# Fitting a minibinder to CDP-6-deoxy-delta-3,4-glucoseen reductase

An arginine sits on a strand of CDP-6-deoxy-delta-3,4-glucoseen reductase from Pseudomonadota, in a site that mixes positive charges with nonpolar side chains. A 94-residue minibinder lays its second and third helices across this surface. Every structure and binding effect described here is predicted by computation, not measured.

Target: MSYKVELRPSGHSFEVGESEAILAAGLAQHVNLPYGCRMGTCCSCRGKVISGEVDLGNAHLAYLPQKARDEGYALLCQAHALSDLVIEIEELPELAEPQAMPGIVKDVRRLADDVILLHVRLPLHLNLRFAAGQYVDLLLPGGVRRSYSIANPPKTSGVIDLEFHIRHMPGGLFTDRLFGGIQPREKIQLEGPLGTFFLRASPKPALMLASGTGYAPIRSILMDILARESTRAFKLYWGGRRPKDIYAADEVRALEAQYPNFEFVPVVSDALPEDRWDGRTGLVHRAAMADYPDLSGWQVYACGAPAMIDAARKDFTAHCALPESEFLSDAFVSRADLAREAV

Starting binder: STEEDNEEAREQIRKIVEEELEDVVDQAEEVINNGSDDPEELAEQRKEASESLQELYDKLWAIIKNLDITDEEILDQLDALLDLLEEIYEKVEQ

A model of the two together, with the target as the first chain:
């Protein structure tokens, strides 16, 4: 049995099976719906059910609290239709369709003790196009999928390779293998581009927050937009526990030196005396709040640890007048963490 | 077997290097160095060179994909050829 979903304000519609997630049905029918994690642990796919009934599925209470549920909101990646629906949700410009892609490892380099650059060749005829900030899934043995943000900028003609920044998660099957010496010429299977974390067209200044390898999609965005945009202001606050966690600070300082409309603020929360850190301290979002107590005219892009993203979303909307619709994020959550919380 | 795959890879690489590589590289370099002043003609020249590079690159790529190559000298040669074609391809696309 299937149901009809009508979208507002566009009037677009698509069909969804009773056991099919609403997001998956829309994307399969070429409706450009917003999404990020696809696991109920972010707000990116949130829509308001105007008419009809839904099963909310495995939406996490932190990202779909009871108040939002009572107001008719659903996370479309987890929600199933129980009737025909009318849903109010943002629709996005046309994006490249996800495709399966073969890849060959070109290079593996250490960026930090616990971060590597994985550089992957693609067949030249693919000329892969994506929006800066998107991710791909690596399809691993045993049906395992891992999502990694594309760290290199897109090109108008398409790219011939992909770069990923991958943090070692001890005990993680893929990252243990990767840090254990994955070699050039190894074959990997990819699928993408995926996700809707990318720069929205706007004259508003953009405040970007990163933690850890959340820098990867922000690197893609910055290298793409700073080459093309000279008047819109961009700020990057990149937070780490210790200075070494901001593993590409020299690269970002070079961008700051090259582009007058770009500023970089590294922020360190747990420096040790031997680090001799003399820069900004504390939590990255609070450093940003100290500099920008009024974000009512800004867009915010946050990527990295869920705790950083959650704190920034709460505090910027509650204390800096940031409209909730102007906070975009991409949370890097391990699947083991999700499995524990979803039970 | 991997011994058969090493020998097959060697043979395919030899054919590509001896029969195709120079012509494809020369075509691309002609566009890079002596491309037309007419924007429409230049775009067509770039398209033709890019397609030849793509075809040759994909042949080399297929060798790695389809064969179990264990000889490091063969693998090093393949990497060098892929790197060369990538570099030239990016210059053509500029």
């Amino acid at each position: 049995m299937s149901y009809k979903v009508e979208l507002r304000p566009s009037g677009h519609s698509f069909e969804v099976g009773e056991s099919e997630a609403i997001l998956a049905a829309g994307l399969a029918q070429h409706v450009n719906l917003p999404y990020g994690c696809r696991m109920g642990t972010c707000c990116s796919c949130r829509g308001k059910v105007i008419s009809g009934e839904v099963d909310l599925g495995n939406a996490h209470l932190a990202y779909l609290p009871q108040k939002a549920r009572d107001e008719g909101y659903a996370l479309l990646c987890q929600a199933h239709a129980l009737s025909d629906l009318v849903i109010e949700i943002e629709e996005l410009p046309e994006l490249a369709e996800p495709q399966a892609m073969p890849g060959i490892v070109k290079d593996v380099r250490r960026l930090a003790d616990d971060v590597i650059l994985l550089h992957v060749r693609l067949p030249l005829h693919l000329n892969l196009r994506f929006a800066a900030g998107q991710y791909v899934d690596l399809l691993l043995p045993g049906g395992v999928r891992r999502s990694y943000s594309i760290a290199n900028p897109p090109k108008t003609s398409g790219v011939i390779d992909l770069e990923f920044h991958i943090r070692h998660m001890p005990g993680g099957l893929f990252t243990d293998r990767l840090f254990g010496g994955i070699q050039p010429r190894e074959k990997i299977q990819l699928e993408g581009p995926l996700g809707t974390f990318f720069l929205r067209a706007s004259p508003k200044p953009a405040l970007m927050l990163a933690s850890g390898t959340g820098y990867a999609p922000i690197r893609s965005i910055l290298m793409d937009i700073l080459a093309r945009e000279s008047t819109r202001a961009f700020k990057l606050y990149w937070g780490g526990r210790r200075p070494k966690d901001i593993y590409a600070a020299d690269e970002v300082r070079a961008l700051e030196a090259q582009y007058p409309n770009f500023e970089f603020v590294p922020v360190v929360s747990d420096a040790l005396p031997e680090d001799r850190w003399d820069g900004r301290t504390g939590l990255v979002h609070r450093a940003a709040m100290a500099d920008y107590p009024d974000l009512s005219g800004w867009q915010v892009y946050a990527c990295g640890a869920p705790a950083m993203i959650d704190a920034a979303r709460k505090d910027f909307t509650a204390h800096c007048a940031l409209p909730e619709s102007e906070f975009l994020s991409d949370a890097f959550v391990s699947r083991a963490d999700l499995a524990r919380e979803a039970v | 077997s991997t011994e058969e795959d090493n020998e097959e890879a060697r043979e395919q690489i030899r054919k590509i290097v001896e029969e195709e590589l120079e012509d494809v590289v020369d075509q691309a370099e002609e566009v890079i160095n002596n491309g037309s002043d007419d924007p429409e003609e230049l775009a067509e020249q770039r398209k033709e060179a890019s397609e030849s590079l793509q075809e040759l690159y994909d042949k080399l790529w297929a060798i790695i994909k389809n064969l179990d190559i264990t000889d490091e000298e063969i693998l090093d040669q393949l990497d060098a050829l892929l790197d060369l074609l990538e570099e030239i391809y990016e210059k053509v696309e500029q």

That arginine is R121. Below, residues numbered above 100 belong to the target and all others to the binder. Each variant is compared with the parent, the best design so far, and its swaps carry forward only if it becomes the new parent.

## Variant 1: D68E

Q: The binder's D68 lies in a loop, with no lasting target contact. What does lengthening it with D68E do?

A: The swap is predicted to be neutral. E68 finds no steady partner either, so the extra reach probably goes unused.

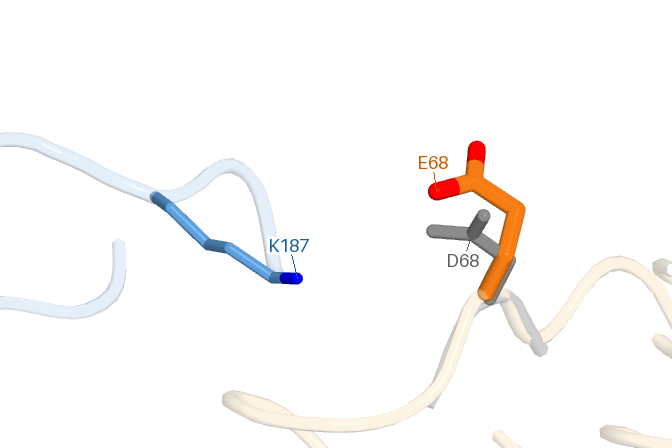
D68E near target K187, with the old side chain gray, the new one orange and the target blue. Here and below, any dashes link polar atoms that lie close in one sampled model; the text counts only contacts that most of the models share.

## Variant 2: E93R

Q: E93, on helix 3, only grazes the target's S157. What if E93R reverses its charge?

A: The predicted gain is large, and this becomes the parent. R93 hydrogen-bonds to N127 and the backbone of S157 and G158. Its long, donor-rich side chain seems to suit these loops, outweighing D58's lost hydrogen bond to the L124 backbone.

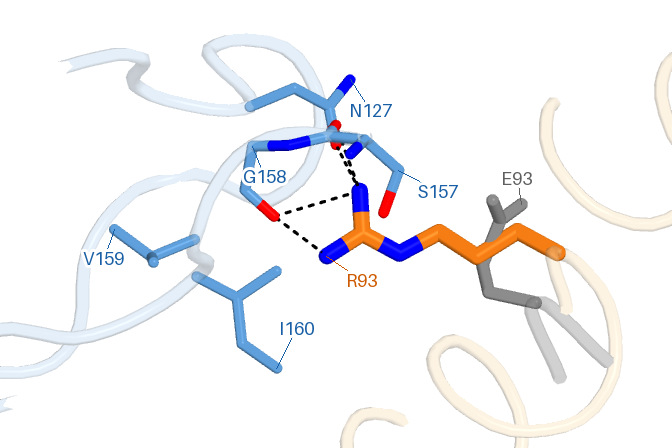
E93R beside target N127, S157 and G158.

## Variant 3: L75Q/E86D

Q: On helix 3, L75 rests against R185, while E86 forms salt bridges with K106 and R121 and touches I160. How does L75Q/E86D fare?

A: It ranks far worse. The new residues keep those contacts, but E72 and D76 lose their bridges to R185, and D79 its bridge to R121. Either swap might shift the helix.

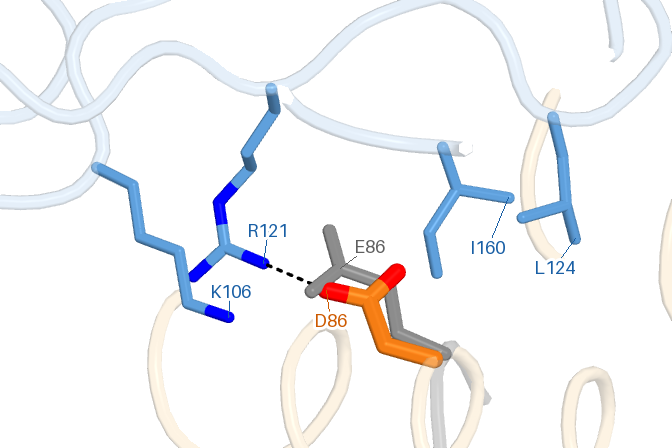
E86D with target K106, R121 and I160.

## Variant 4: Q54A/Y89T

Q: Q54, on helix 2, touches L124 and H125. Y89, on helix 3, lies against L124 and I160 and hydrogen-bonds to N127. What follows from Q54A/Y89T?

A: A large predicted loss. A54 keeps its neighbors, whereas T89 merely brushes L124. Losing the ring is the likelier cause, though neither swap is tested alone.

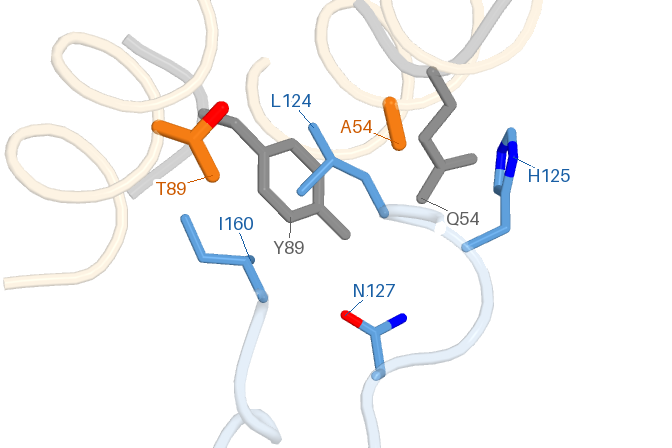
Q54A/Y89T with target L124, H125, N127 and I160.

## Variant 5: D83H

Q: D83, on helix 3, forms a salt bridge with R121. What happens with D83H?

A: Binding is predicted to weaken sharply. H83 hardly meets R121, suggesting that a mostly uncharged ring cannot replace the acid here.

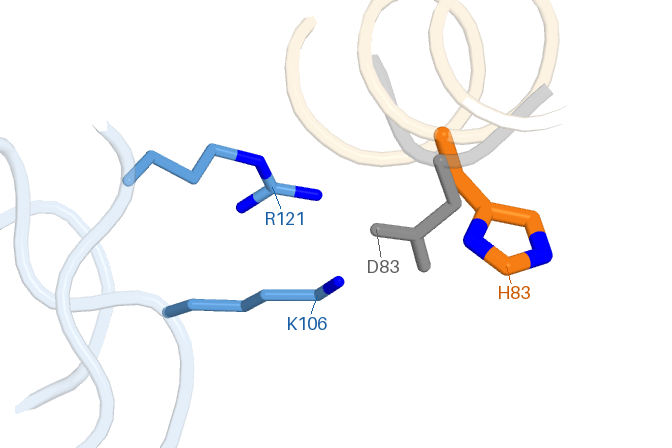
D83H near target K106 and R121.

## Variant 6: E72Y

Q: E72, early in helix 3, pairs with the positive charge of R185. How does E72Y compare?

A: It ranks about level with the parent. Y72 has no steady target contact, so this salt bridge appears dispensable, perhaps because other acids also engage R185.

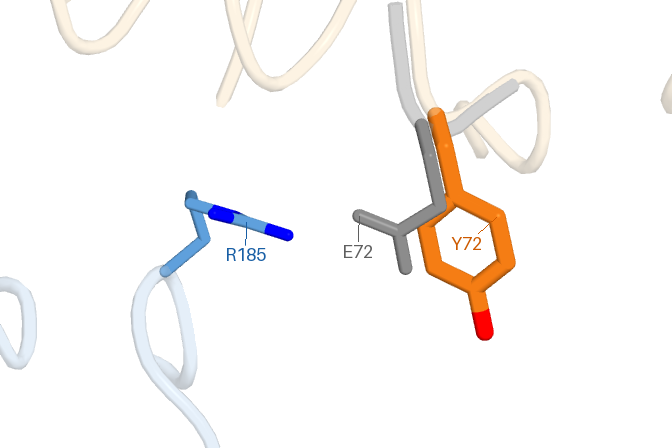
E72Y near target R185.

## Variant 7: Q54R/D79A

Q: Q54 touches L124 and H125, and D79, on helix 3, bridges to R121 and R185. What does Q54R/D79A do?

A: The pair is predicted to be strongly deleterious. R54 keeps the same neighbors, while A79 scarcely reaches either arginine. Emptying position 79 may be costly, but the added charge at 54 could contribute.

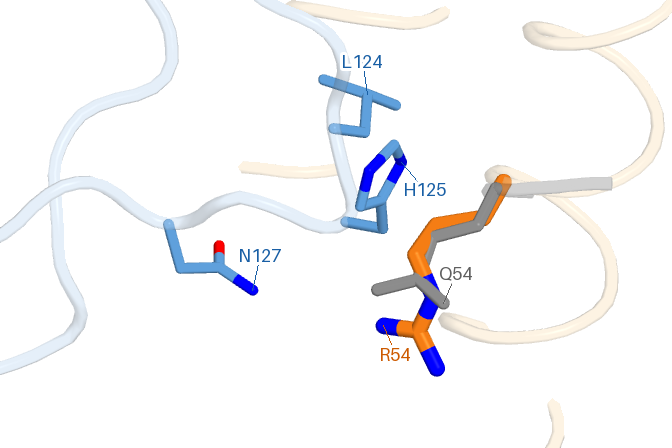
Q54R beside target L124, H125 and N127.

## Variant 8: E86L/E90G

Q: Along helix 3, E86 bridges to K106 and R121, E90 bridges to K155, and each touches I160. Where does E86L/E90G rank?

A: Far worse than the parent. The binder cannot be placed reliably, so no new contacts explain the result. Lost charge pairing and glycine's tendency to loosen helices are both plausible causes.

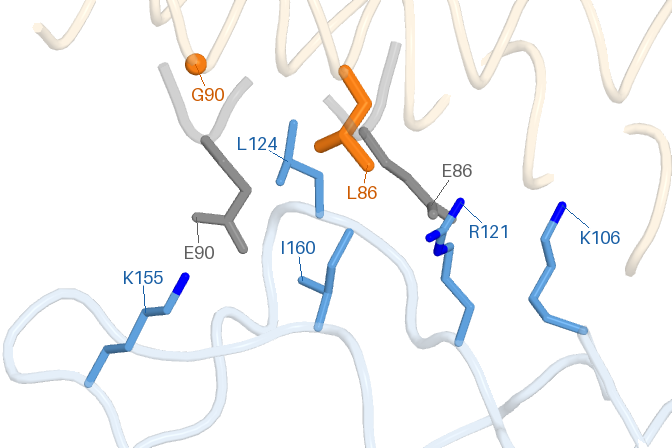
E86L/E90G with target K106, R121, K155 and I160.

## Variant 9: Y89W

Q: Y89 lies against L124 and I160 and hydrogen-bonds to N127. What if Y89W enlarges the ring?

A: The swap is predicted to weaken binding greatly. W89 keeps the nonpolar contacts but loses the bond to N127, and E90 slips off I160. Tyrosine's hydroxyl and size may both matter.

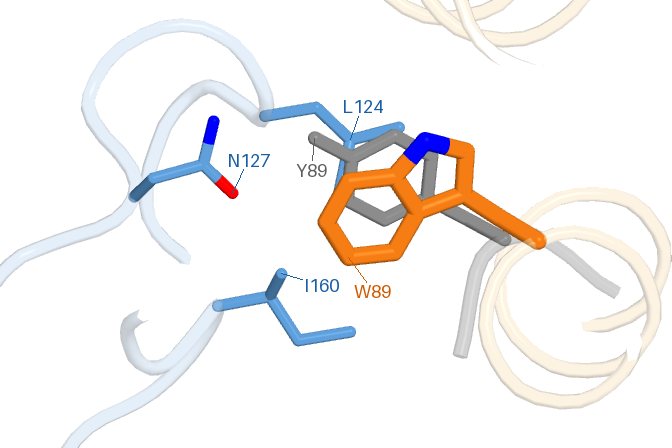
Y89W with target L124, N127 and I160.

## Variant 10: K65F/D79Y

Q: K65, on helix 2, makes a backbone hydrogen bond to K187, and D79 bridges to R121 and R185. What comes of K65F/D79Y?

A: It is predicted to strengthen binding and becomes the parent. F65 settles against P102, I104 and K187, and Y79 against I104 and R185. Covering the nonpolar surface around I104 probably repays the lost bridges, although neither swap can take sole credit.

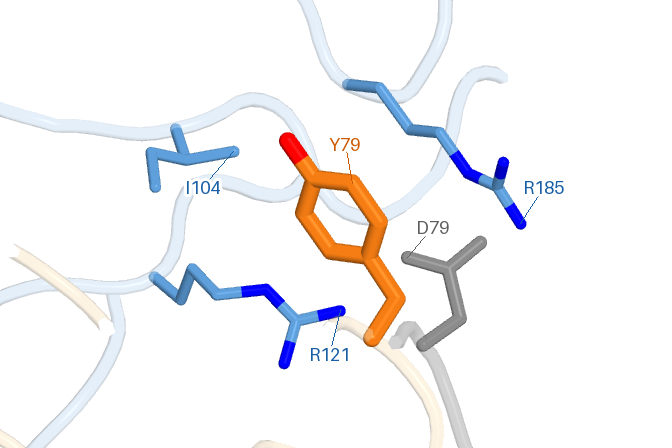
D79Y with target I104, R121 and R185.

## Variant 11: I64E/R93Y

Q: I64, on helix 2, touches I104 and makes a backbone hydrogen bond to K187. R93 bonds to N127, S157 and G158. How does I64E/R93Y fare?

A: It brings a large predicted loss. E64 still touches I104 and Y93 touches S157, but the hydrogen bonds are gone. Their absence, or a charge beside nonpolar I104, could be responsible.

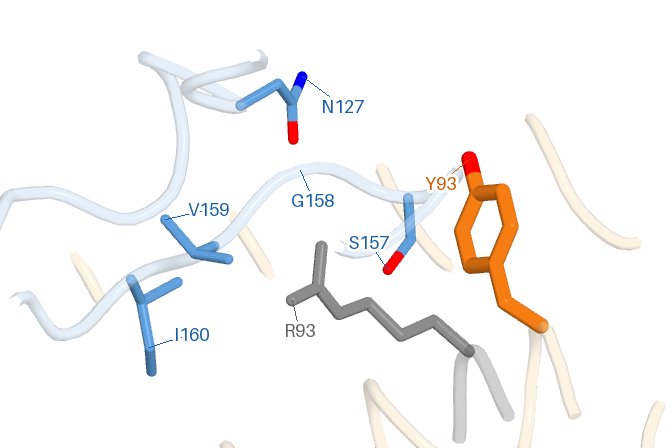
R93Y beside target N127, S157 and G158.

## Variant 12: F65L/Y79E

Q: F65 covers P102, I104 and K187, while Y79 meets I104 and R185. What is the effect of F65L/Y79E?

A: The variant ranks worse. E79 forms a salt bridge with R185, but L65 only skims K187 and neither reaches I104. This again suggests that covering I104 is worth more than the charge pair.

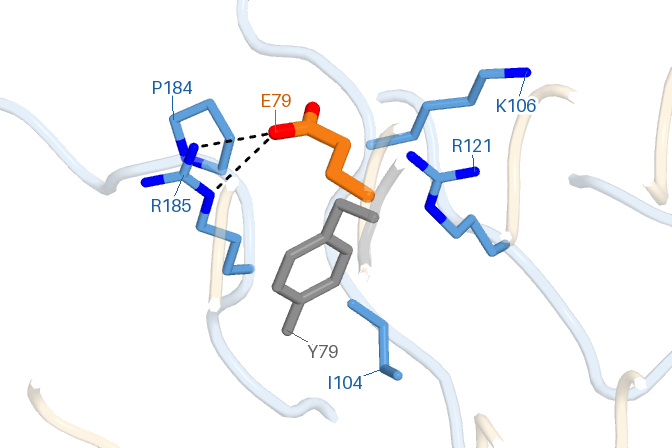
Y79E with target I104, R121 and R185.

## Variant 13: L85M

Q: L85, on helix 3, makes glancing contact with L124. Does L85M change anything?

A: Predicted binding is essentially unchanged. M85 is just as marginal to the interface, which probably explains the tolerance.

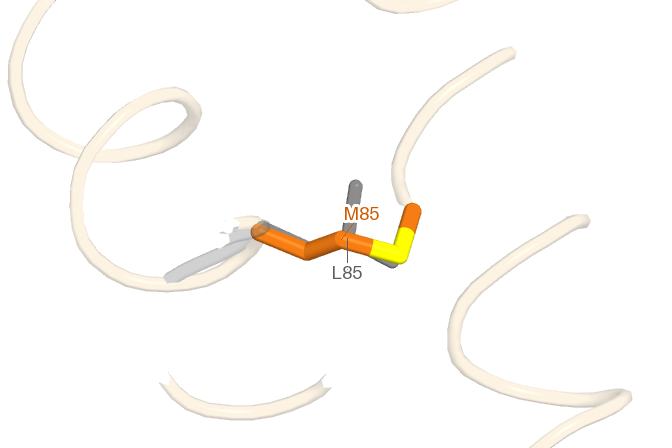
L85M, with no target residue close enough to draw.

## Variant 14: D83Y/R93Y

Q: D83 pairs with R121, and R93 bonds to N127, S157 and G158. What happens with the tyrosines of D83Y/R93Y?

A: They are predicted to be highly deleterious together. Neither holds a steady target contact, so the variant seems to surrender polar interactions for little return. Each swap's share is unclear.

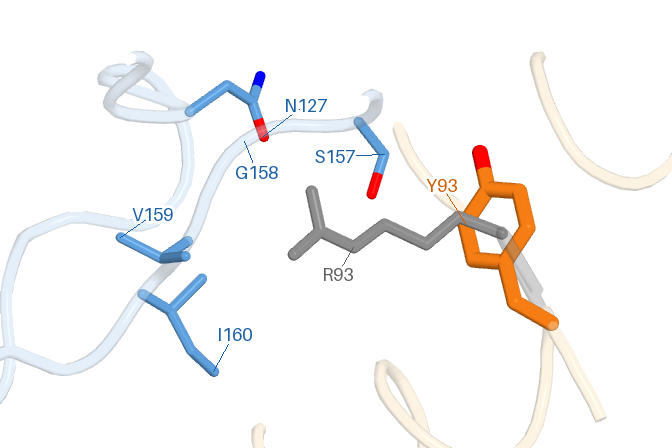
R93Y near target N127, S157 and G158.

## Variant 15: L75K/E86R

Q: L75 now only brushes R185, while E86 engages K106, R121 and I160. How does L75K/E86R compare?

A: It ranks far worse. K75 remains marginal, and R86 gains a salt bridge to D161 but sits close to R121. Repulsion from this positive patch is a likely reason.

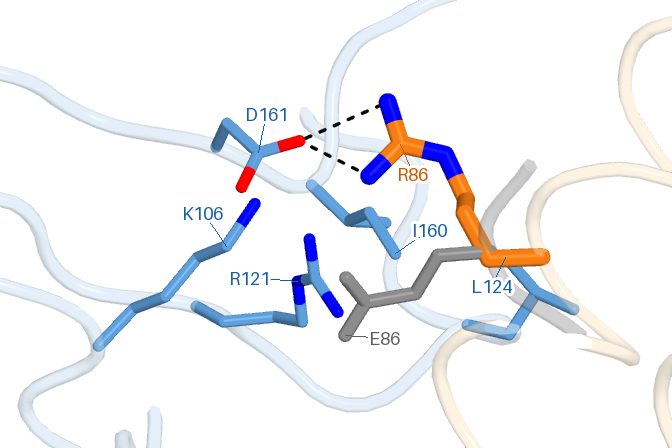
E86R with target K106, R121, I160 and D161.

## Variant 16: W61Y

Q: W61, on helix 2, spreads over P102 to I104 and R121 to P123. What does W61Y do?

A: It is predicted to be neutral, so W61 stays. Y61 loses G103 but keeps the other neighbors and hydrogen-bonds to the backbone of P102, I104 and R121, which may offset its smaller ring.

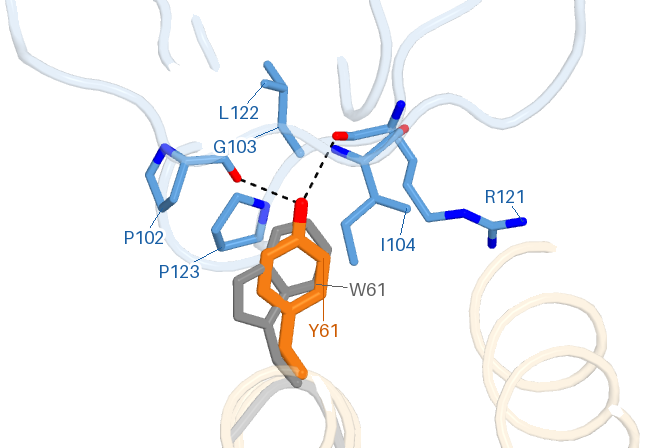
W61Y with target P102, I104, R121 and P123.

## Variant 17: E86Q/Y89L

Q: E86 engages K106, R121 and I160, and Y89 meets L124, N127 and I160. What results from E86Q/Y89L?

A: The predicted loss is large. Q86 retains only a hydrogen bond to R121, L89 touches only L124, and E90 loses its bridge to K155. Both the missing charge and the missing ring may contribute.

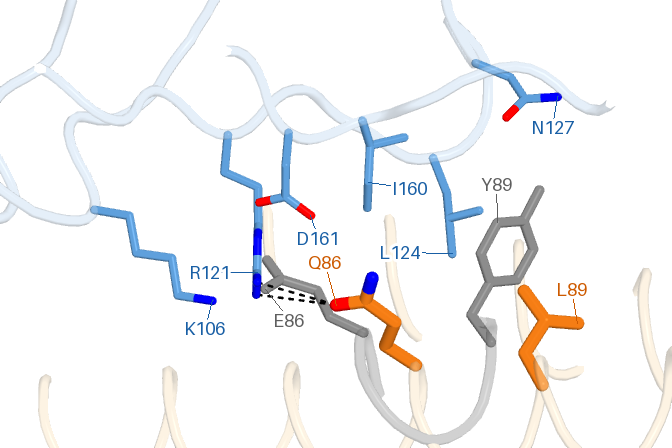
E86Q/Y89L with target K106, R121, L124, N127 and I160.

## What this target wants

The best design is variant 10, which carries K65F/D79Y/E93R and ranks far better than the start, with a confidently predicted interface.

Final binder: STEEDNEEAREQIRKIVEEELEDVVDQAEEVINNGSDDPEELAEQRKEASESLQELYDKLWAIIFNLDITDEEILDQLYALLDLLEEIYEKVRQ

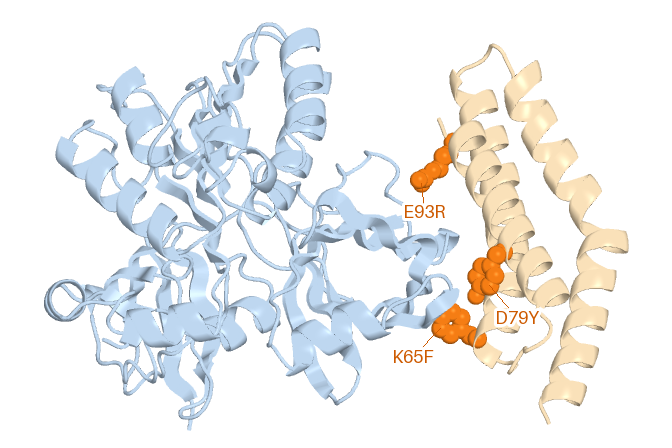
The final complex, with the target pale blue, the binder pale orange and the changed side chains as orange spheres.

Around the target's P102 and I104, the predictions favor aromatic cover: tryptophan or tyrosine at binder position 61, and F65 together with Y79, alongside nonpolar I64. Facing K106, R121 and K155, they favor the acids D83, E86 and E90, though only D83 is tested alone. Near N127 and the neighboring loop, they favor tyrosine at 89 and arginine at 93, which combine close fit with hydrogen bonds.

Positions 68, 72 and 85 tolerate the swaps tried. The predictions argue against removing the acids at 83 and 86, putting positive charge beside R121, shrinking position 79 to alanine, or replacing Y89 or R93, with the caution that much of this evidence comes from paired swaps.